Editing a minibinder against bacterial DinB

The site on the damage-inducible protein DinB poses a mixed chemical problem. Its helices expose hydrophobic and aromatic side chains beside a cluster of histidines, and lysines and an arginine lie around them. A binder has to cover the nonpolar surface while accommodating those charges. Here a 65-residue helical minibinder is edited by a script, each mutant being compared with the best design so far, called the parent sequence. Every structure and effect comes from a prediction model, and no binding has been measured.

Target sequence: MSALTETWQIHNRINIYLLDAIEEAHLTDTLSSKGRNVGEQFAHINNVRLMWLKAADASLLEGLPKIEKGNISKENLTDAMNRSAAAIEQLFDRSVDGKIKGFKPHATAFLGYLISHESHHRGQIMLALKQSGHPVSQKVQYGIWEWGVR

Starting binder: RNYLADIENEDLPDDEKAQRAISMYMAASVAADGDDDGALSEEEEDELEEEVEAFLDRYVARQAR

Computed backbone of the complex, before any changes:
């Protein structure tokens, strides 16, 4: 297993760790600015992964759920994100000369790009929860940084 | 302004156009989730998502030729 693949797997487990800590009822929490709620931000993370997969290797989309607003639940989000993560993992495993079709400059940069985007939304998710009176516990706030454990 | 039409018509490799289209949507979604008064409405974001998906369908079709 490559370091790229392992890093991607750890990152996805961190997103799932956060999702597991969020109560179903709090998926509808929003920022004070409104915008996407918590559940919709997780769905967006998944559905952007599907866009990159389509550009890189559309055959990897077979069987991957796109999460629509009517289907947002912890179960559906967890299943979709683990499946889209497994498909992205295959892109890293199959990359030729460290390249990902549809993304420049290279696979290492693509990994950083995906983590950066999804970590931004994770910050917005935690802020929406906090602003709604439902902050994740201190254990979880620190736990998302414990990449050696997850 | 229709940024996807601008991207599609540029003299760039198709792979670079695909990356710019997805990246533009990611940037728009980040702005909308923040406290940004210039952000797209939820309806505008949904329309943009559909347009990017159609853009990517055309891209995939061109790659098959």
């Amino acid at each position: 297993m490559s370091a790229l693949t392992e890093t991607w797997q750890i990152h996805n487990r961190i997103n799932i760790y956060l999702l597991d800590a969020i109560e179903e009822a709090h998926l509808t929490d929003t920022l004070s600015s409104k915008g996407r709620n918590v559940g919709e931000q997780f769905a967006h993370i998944n559905n952007v992964r599907l866009m990159w997969l389509k550009a890189a290797d559309a055959s990897l989309l077979e069987g991957l759920p796109k999460i629509e607003k009517g289907n947002i639940s912890k179960e559906n989000l967890t299943d979709a994100m683990n499946r889209s993560a497994a498909a992205i993992e295959q892109l890293f495993d199959r990359s030729v000369d460290g390249k990902i079709k549809g993304f420049k400059p290279h696979a290492t940069a693509f990994l950083g790009y995906l983590i950066s985007h999804e970590s931004h939304h994770r910050g917005q998710i935690m802020l929406a929860l906090k602003q709604s009176g439902h902050p994740v516990s201190q254990k979880v706030q620190y736990g998302i940084w414990e990449w050696g454990v997850r | 302004r229709n940024y996807l039409a601008d991207i599609e018509n540029e003299d760039l490799p198709d792979d670079e156009k695909a990356q710019r289209a997805i990246s533009m949507y990611m940037a728009a979604s980040v702005a909308a989730d923040g406290d940004d008064d210039g952000a797209l409405s939820e309806e505008e974001e949904d329309e943009l998502e559909e347009e990017v998906e159609a853009f990517l369908d055309r891209y995939v079709a061109r790659q098959a030729r």

At the start, the binder's helix 2 lies across target H44, V48, M51, W52 and Y113. Its helix 3 meets target M51, K54 and A55 and pairs acidic side chains with target R36, K54, K66 and K69. All edits are to the binder.

Looking at V60L, the predicted call is no change in binding. In helix 3, valine rests against target K54, and the longer leucine also reaches target A58. The added contact brings no evident benefit, so V60 stays.

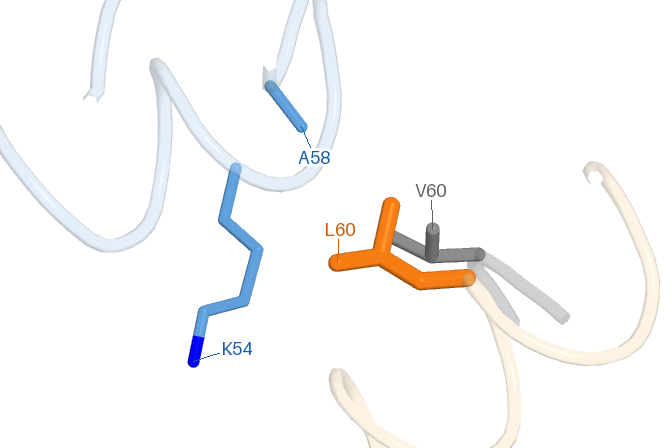
V60L beside target K54 and A58, with the old side chain in gray, the new one in orange and target residues in blue. Here and below, any dashes link polar atoms that lie close in one sampled model; only those that persist from model to model count as bonds in the text.

With S29N applied, predicted binding is maintained. The helix 2 serine touches and hydrogen-bonds to target H44, whereas asparagine bonds to target R36. One polar partner may simply substitute for the other. The parent sequence keeps serine.

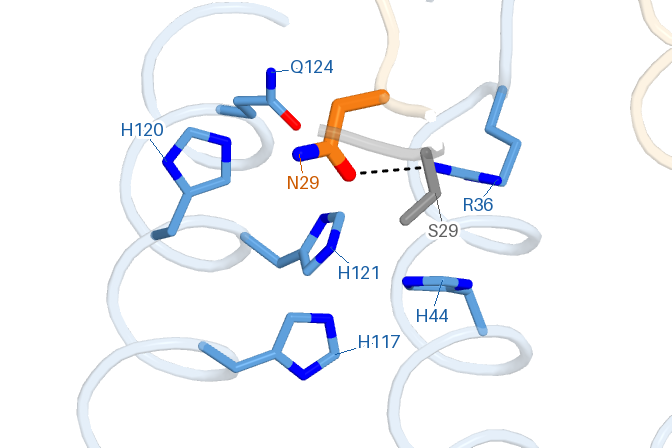
S29N with target R36, H44 and H121 nearby.

It would seem that L56M leaves predicted affinity where it was. Leucine in helix 3 lies against target M51 and K54. Methionine shifts to K54 and A55, while binder E53 settles against target K66. A flexible hydrophobic chain of similar size appears to fit equally well, and L56 is retained.

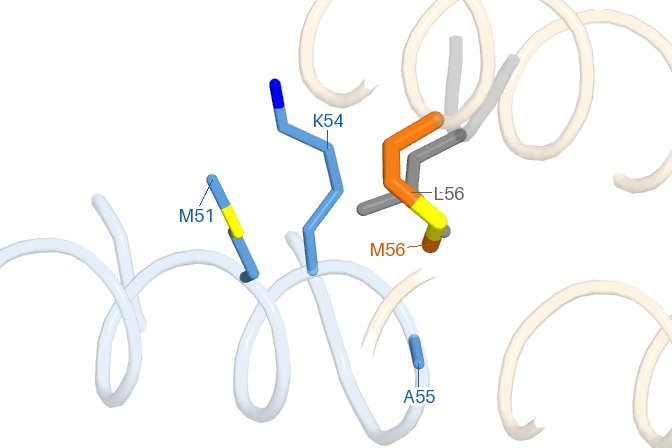
L56M with target M51, K54 and A55.

Once E42R is made, the binder is expected to grip the target more tightly than the parent sequence does. This helix 3 glutamate forms a salt bridge with target K69 but sits close to the like-charged target E40. Arginine reverses both relationships, pairing with E40 while lying near K69, and also touches target K34 and G35. Binder S29 switches its hydrogen bond from target H44 to R36. The pairing with E40 and the added reach toward the loop plausibly outweigh the new repulsion. E42R is carried forward.

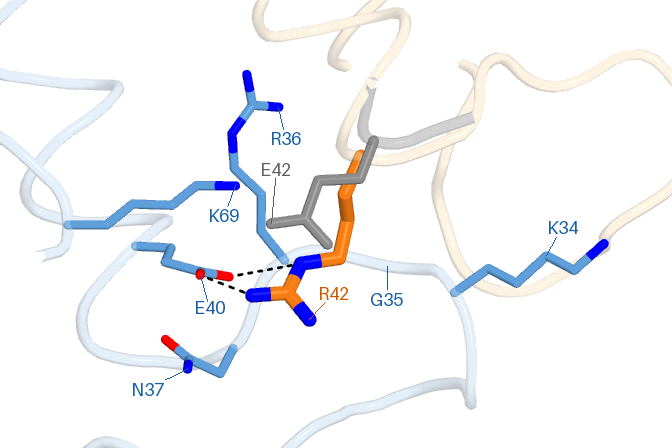
E42R among target K34, G35, E40 and K69.

G34L seems to diminish predicted affinity. The helix 2 glycine only grazes target S32, while leucine contacts target Q124. Binder D33 gains a backbone hydrogen bond to target S33, but binder R42 leaves target G35. The added bulk may disturb the fit along this loop, and the edit is dropped.

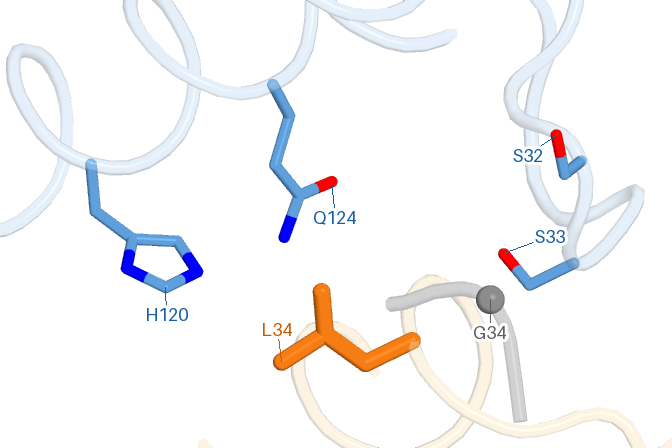
G34L near target S32, S33 and Q124.

Looking at D6G+S23Q+M26V+V30I, the predicted call is enhanced binding. Position 6, in helix 1, has no lasting contact with the target in either form. In helix 2, serine 23 hydrogen-bonds to target Y113, whereas glutamine lies against both W52 and Y113. Methionine 26 spans target V48, W52, Y113 and H117, and the smaller valine keeps V48 and H117. Position 30 stays against target H120 as it grows to isoleucine.

Elsewhere, binder S29 returns from target R36 to H44, binder R42 leaves target G35, and binder Y59 loses its hydrogen bond to target K101. Side-chain volume may be better distributed along the helix, with Q23 taking over aromatic surface that M26 covered, but no single edit can be credited. All four enter the parent sequence.

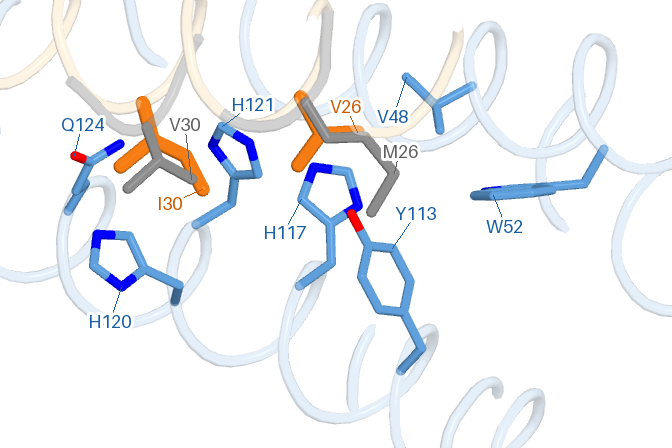
M26V and V30I with target V48, W52, Y113, H117 and H120.

With G34L applied to this new parent sequence, binding is predicted to be maintained. Glycine skims target S32 and Q124, and leucine skims only Q124. Binder D33 gains a hydrogen bond to Q124 as binder S29 loses its own to target H44. The earlier penalty evidently depends on the surrounding sequence, but leucine helps in neither setting, so G34 stays.

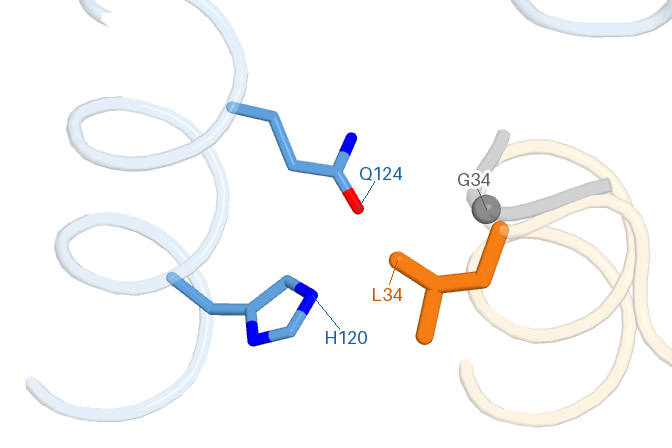
G34L beside target H120 and Q124.

It would seem that I22M+Y25E+S29Y+D33Q, all in helix 2, leaves predicted affinity lower. Methionine 22 adds target A55 to isoleucine's contacts with M51 and W52. Tyrosine 25 covers target H44, V48 and M51 and hydrogen-bonds to R36, while glutamate retains only M51. Tyrosine 29 trades serine's hydrogen bond to target H44 for contact with R36, H44 and H121. Glutamine 33 keeps the bond to the target R36 backbone and reaches G35 and Q124, but gives up aspartate's salt bridge.

Binder R42 and D46 make new contacts with target R36, while binder E49, V52 and Y59 lose interactions with target K66, M51 and A55, respectively. Replacing an aromatic ring with a charge over nonpolar surface is a plausible cost, though the edits cannot be separated. None is kept.

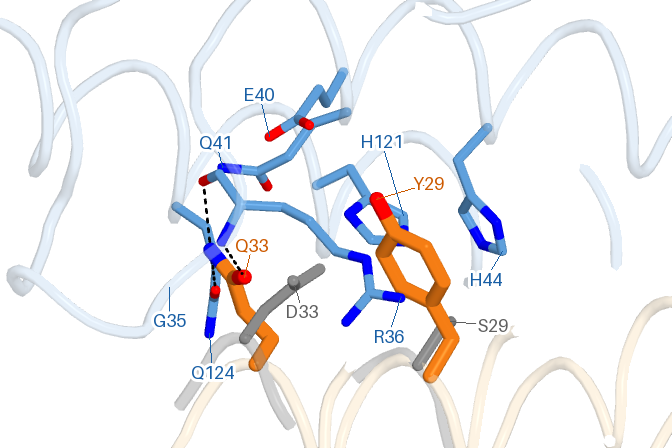
D33Q and S29Y with target G35, R36, H44, H121 and Q124.

Once L56Y is made, the binder is expected to hold the target far more loosely than the parent sequence does. Leucine sits snugly against target M51 and K54, but tyrosine hardly reaches either. Further along helix 3, binder Y59, V60 and Q63 lose interactions with target A55, A58 and K101, respectively, although binder D33 picks up target Q41. Since methionine is tolerated, the likely trouble is a rigid ring that unseats this end of the helix. Leucine stays.

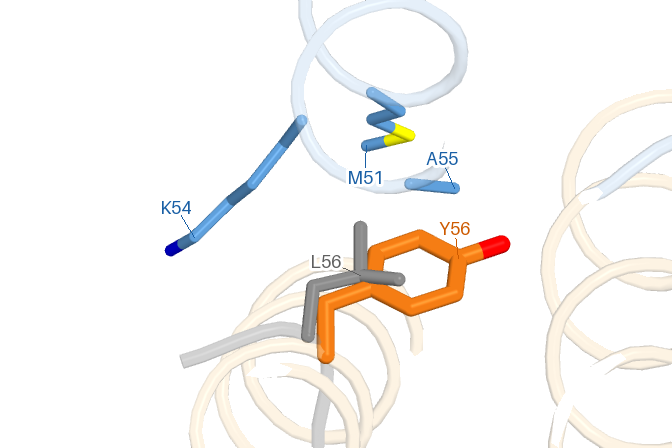
L56Y with target M51, K54 and A55.

D15A seems to diminish modelled affinity. In the parent sequence this helix 2 aspartate only brushes target G102, as does alanine, so the contacts do not explain the loss. D15 does pair with target K101 in the starting design, and its charge may still attract that lysine from a distance. The aspartate is kept.

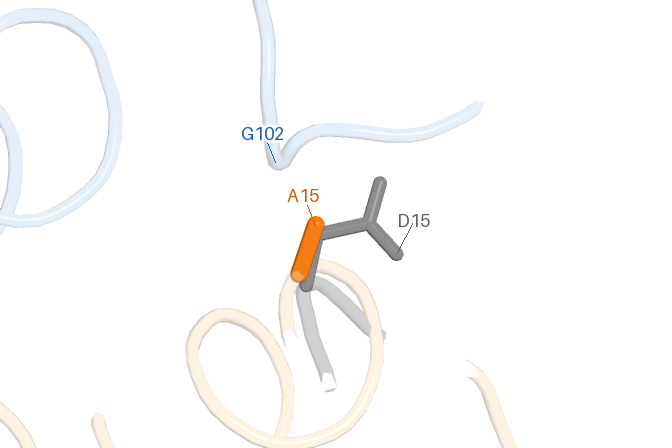
D15A beside target G102.

Looking at I30F, the predicted call is reduced binding. Both side chains contact target H120. With phenylalanine, binder R42 regains target G35, but binder D33 loses its close fit and backbone-directed hydrogen bond to target R36. The ring may be too bulky to sit by the histidines without shifting the next turn of helix 2. I30 remains.

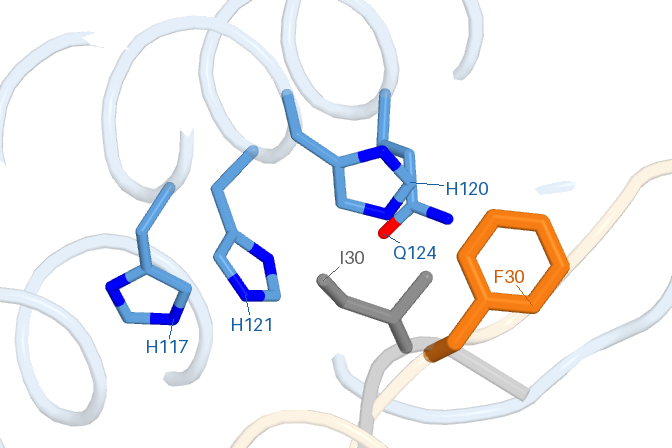
I30F with target H117, H120, H121 and Q124.

With D35G applied, predicted binding is enhanced. This aspartate, in the binder loop between helices 2 and 3, makes only glancing contact with target S32 and K34, and glycine just skims S32. The gains lie nearby: binder I30 now touches target H121 and hydrogen-bonds through its backbone to Q124, and binder D33 meets target Q41. Glycine permits backbone angles that other residues resist, which may let the end of helix 2 settle closer. D35G joins the parent sequence.

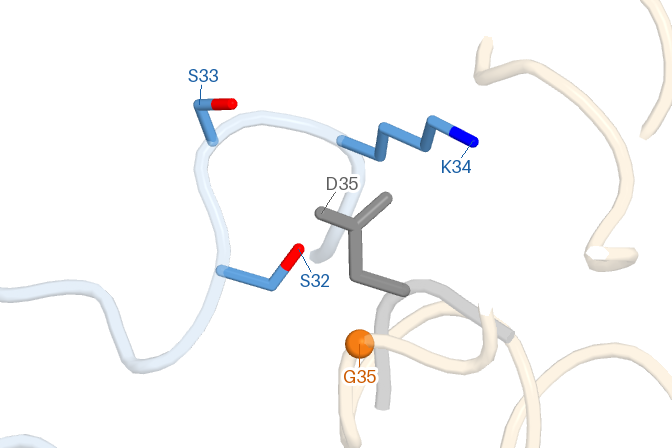
D35G near target S32, S33 and K34.

It would seem that D15E leaves predicted affinity unchanged. Where aspartate only brushes target G102, glutamate lies against K101 and G102 and hydrogen-bonds to the G102 backbone. Binder Y59 loses its bond to the target A55 backbone. Taken with the alanine mutant, this suggests that negative charge matters more here than reach. D15 stays.

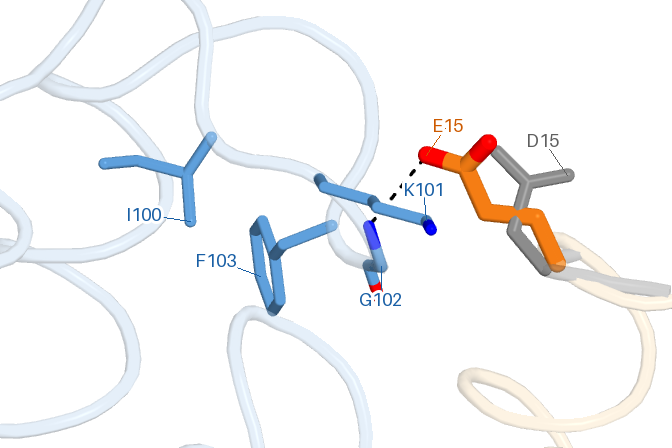
D15E alongside target K101, G102 and F103.

Once I30W is made, the modelled grip on the target is looser than that of the parent sequence. Isoleucine nestles among target H117, H120 and H121, with its backbone bonded to Q124, whereas tryptophan holds no persistent contact. Binder D33 also leaves target Q41, and binder E53 leaves target M51. As with phenylalanine, the ring appears too large for the space, and the edit is discarded.

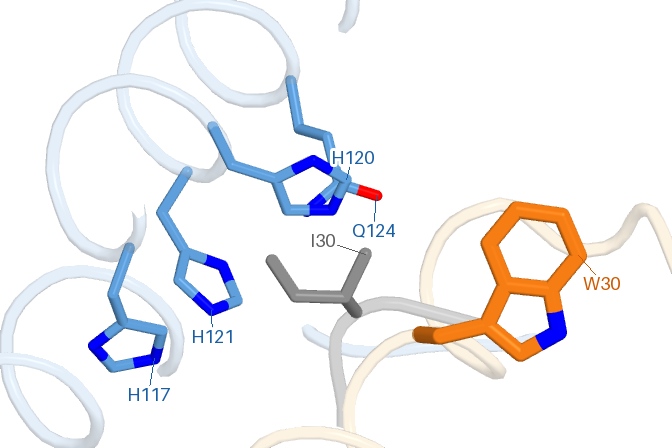
I30W with target H117, H120, H121 and Q124.

D36E+E53N+L56V+Q63E seems to diminish predicted affinity sharply. Loop position 36 stays clear of the target. In helix 3, asparagine 53 still touches target M51, but a hydrogen bond to K54 replaces glutamate's salt bridges with K54 and K66. Valine 56 shifts from target M51 and K54 to K54 and A55. Glutamate 63 turns a hydrogen bond with target K101 into a salt bridge.

Binder D57 gains contact with target K54, while binder V26, S29 and Y59 lose interactions with target Y113, H44 and A55, respectively. The lost charge at 53 could be responsible, as could the lower helix propensity of asparagine and valine, but the mutant isolates neither. The parent sequence stands.

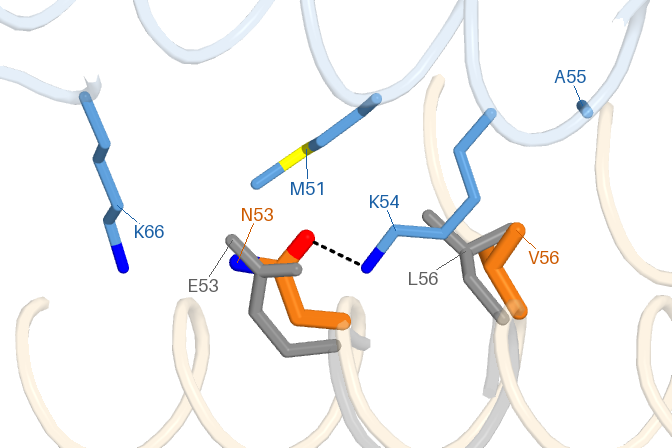
E53N and L56V with target M51, K54, A55 and K66.

Looking at D36L, the predicted call is no effect on binding. Neither side chain engages the target from this loop position, which probably explains why charge can be exchanged for hydrophobicity. D36 is retained.

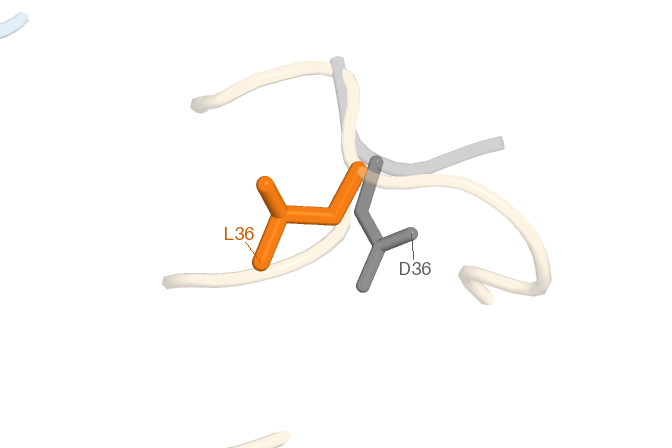
D36L, with no target residue close enough to be drawn.

With L56W applied, predicted binding is greatly reduced. Tryptophan contacts target K54 and A55 in place of M51 and K54. Binder E49 gains target M51, but binder V52 and E53 both lose it, and binder V26 leaves target Y113. Methionine makes the same change of partners at 56 harmlessly, so the likelier cause is a bulky ring displacing its neighbors, much as inferred for tyrosine. L56 stays.

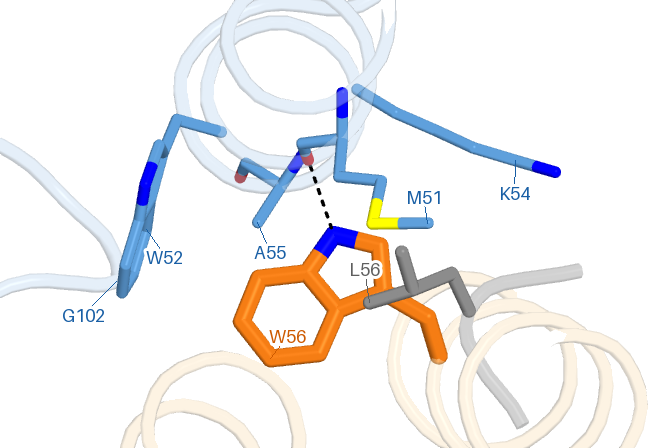
L56W with target M51, W52, K54 and A55.

Y59L seems to leave predicted affinity intact. The helix 3 tyrosine rests on target A55 and hydrogen-bonds to its backbone, while leucine makes no lasting contact. Binder E53 loses its contact with target M51 and its salt bridge with K54, but binder D15 closes on target K101 and G102, forming a salt bridge with the lysine. These changes may offset one another, and Y59 is kept.

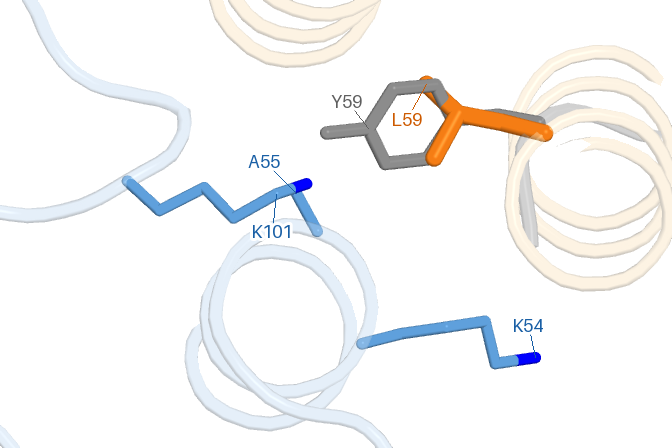
Y59L near target K54, A55 and K101.

The best design overall is the starting binder with D6G+S23Q+M26V+V30I+D35G+E42R. It is predicted to bind far better than the start, and its modelled interface is a confident one.

Final binder: RNYLAGIENEDLPDDEKAQRAIQMYVAASIAADGGDDGALSREEEDELEEEVEAFLDRYVARQAR

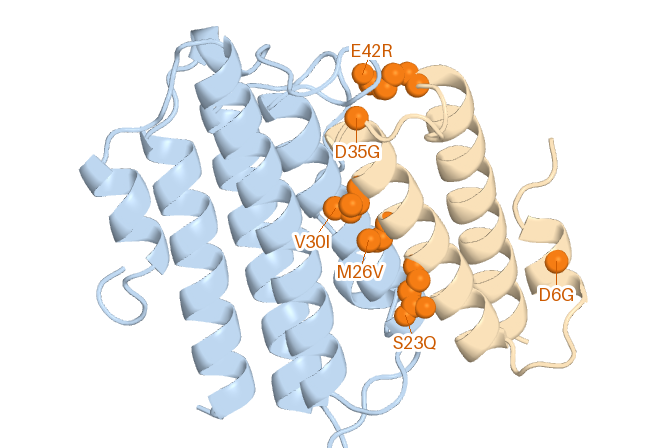
The final complex, with the target in pale blue, the binder in pale orange and side chains that differ from the start as orange spheres.

The predictions favor a binder whose helix 2 covers the target's nonpolar and aromatic surface. Binder Q19, I22, Q23, Y25 and V26 do this across target H44, V48, M51, W52, F103 and Y113, although none is tested alone. The clearest preferences are for a compact aliphatic side chain such as isoleucine at binder position 30, among target H117, H120 and H121, and for leucine or methionine at binder position 56, beside target K54. Aromatic rings are disfavored at both, strongly so at 56.

Around this core, the predictions favor arginine at binder position 42, opposite target E40, an acidic residue at 15, and glycine in the loop at 35. The best design also keeps binder E16, D33, E45, D46, E49, E53 and D57 paired with the target's lysines and R36. Binder positions 29, 36, 59 and 60 tolerate the single edits tried without gaining from them, and leucine at 34 is neutral at best. The changes to avoid are rings at 30 or 56 and removal of the charge at 15, while losing the ring at 25 or the charge at 53 is suspect on the weaker evidence of combined edits.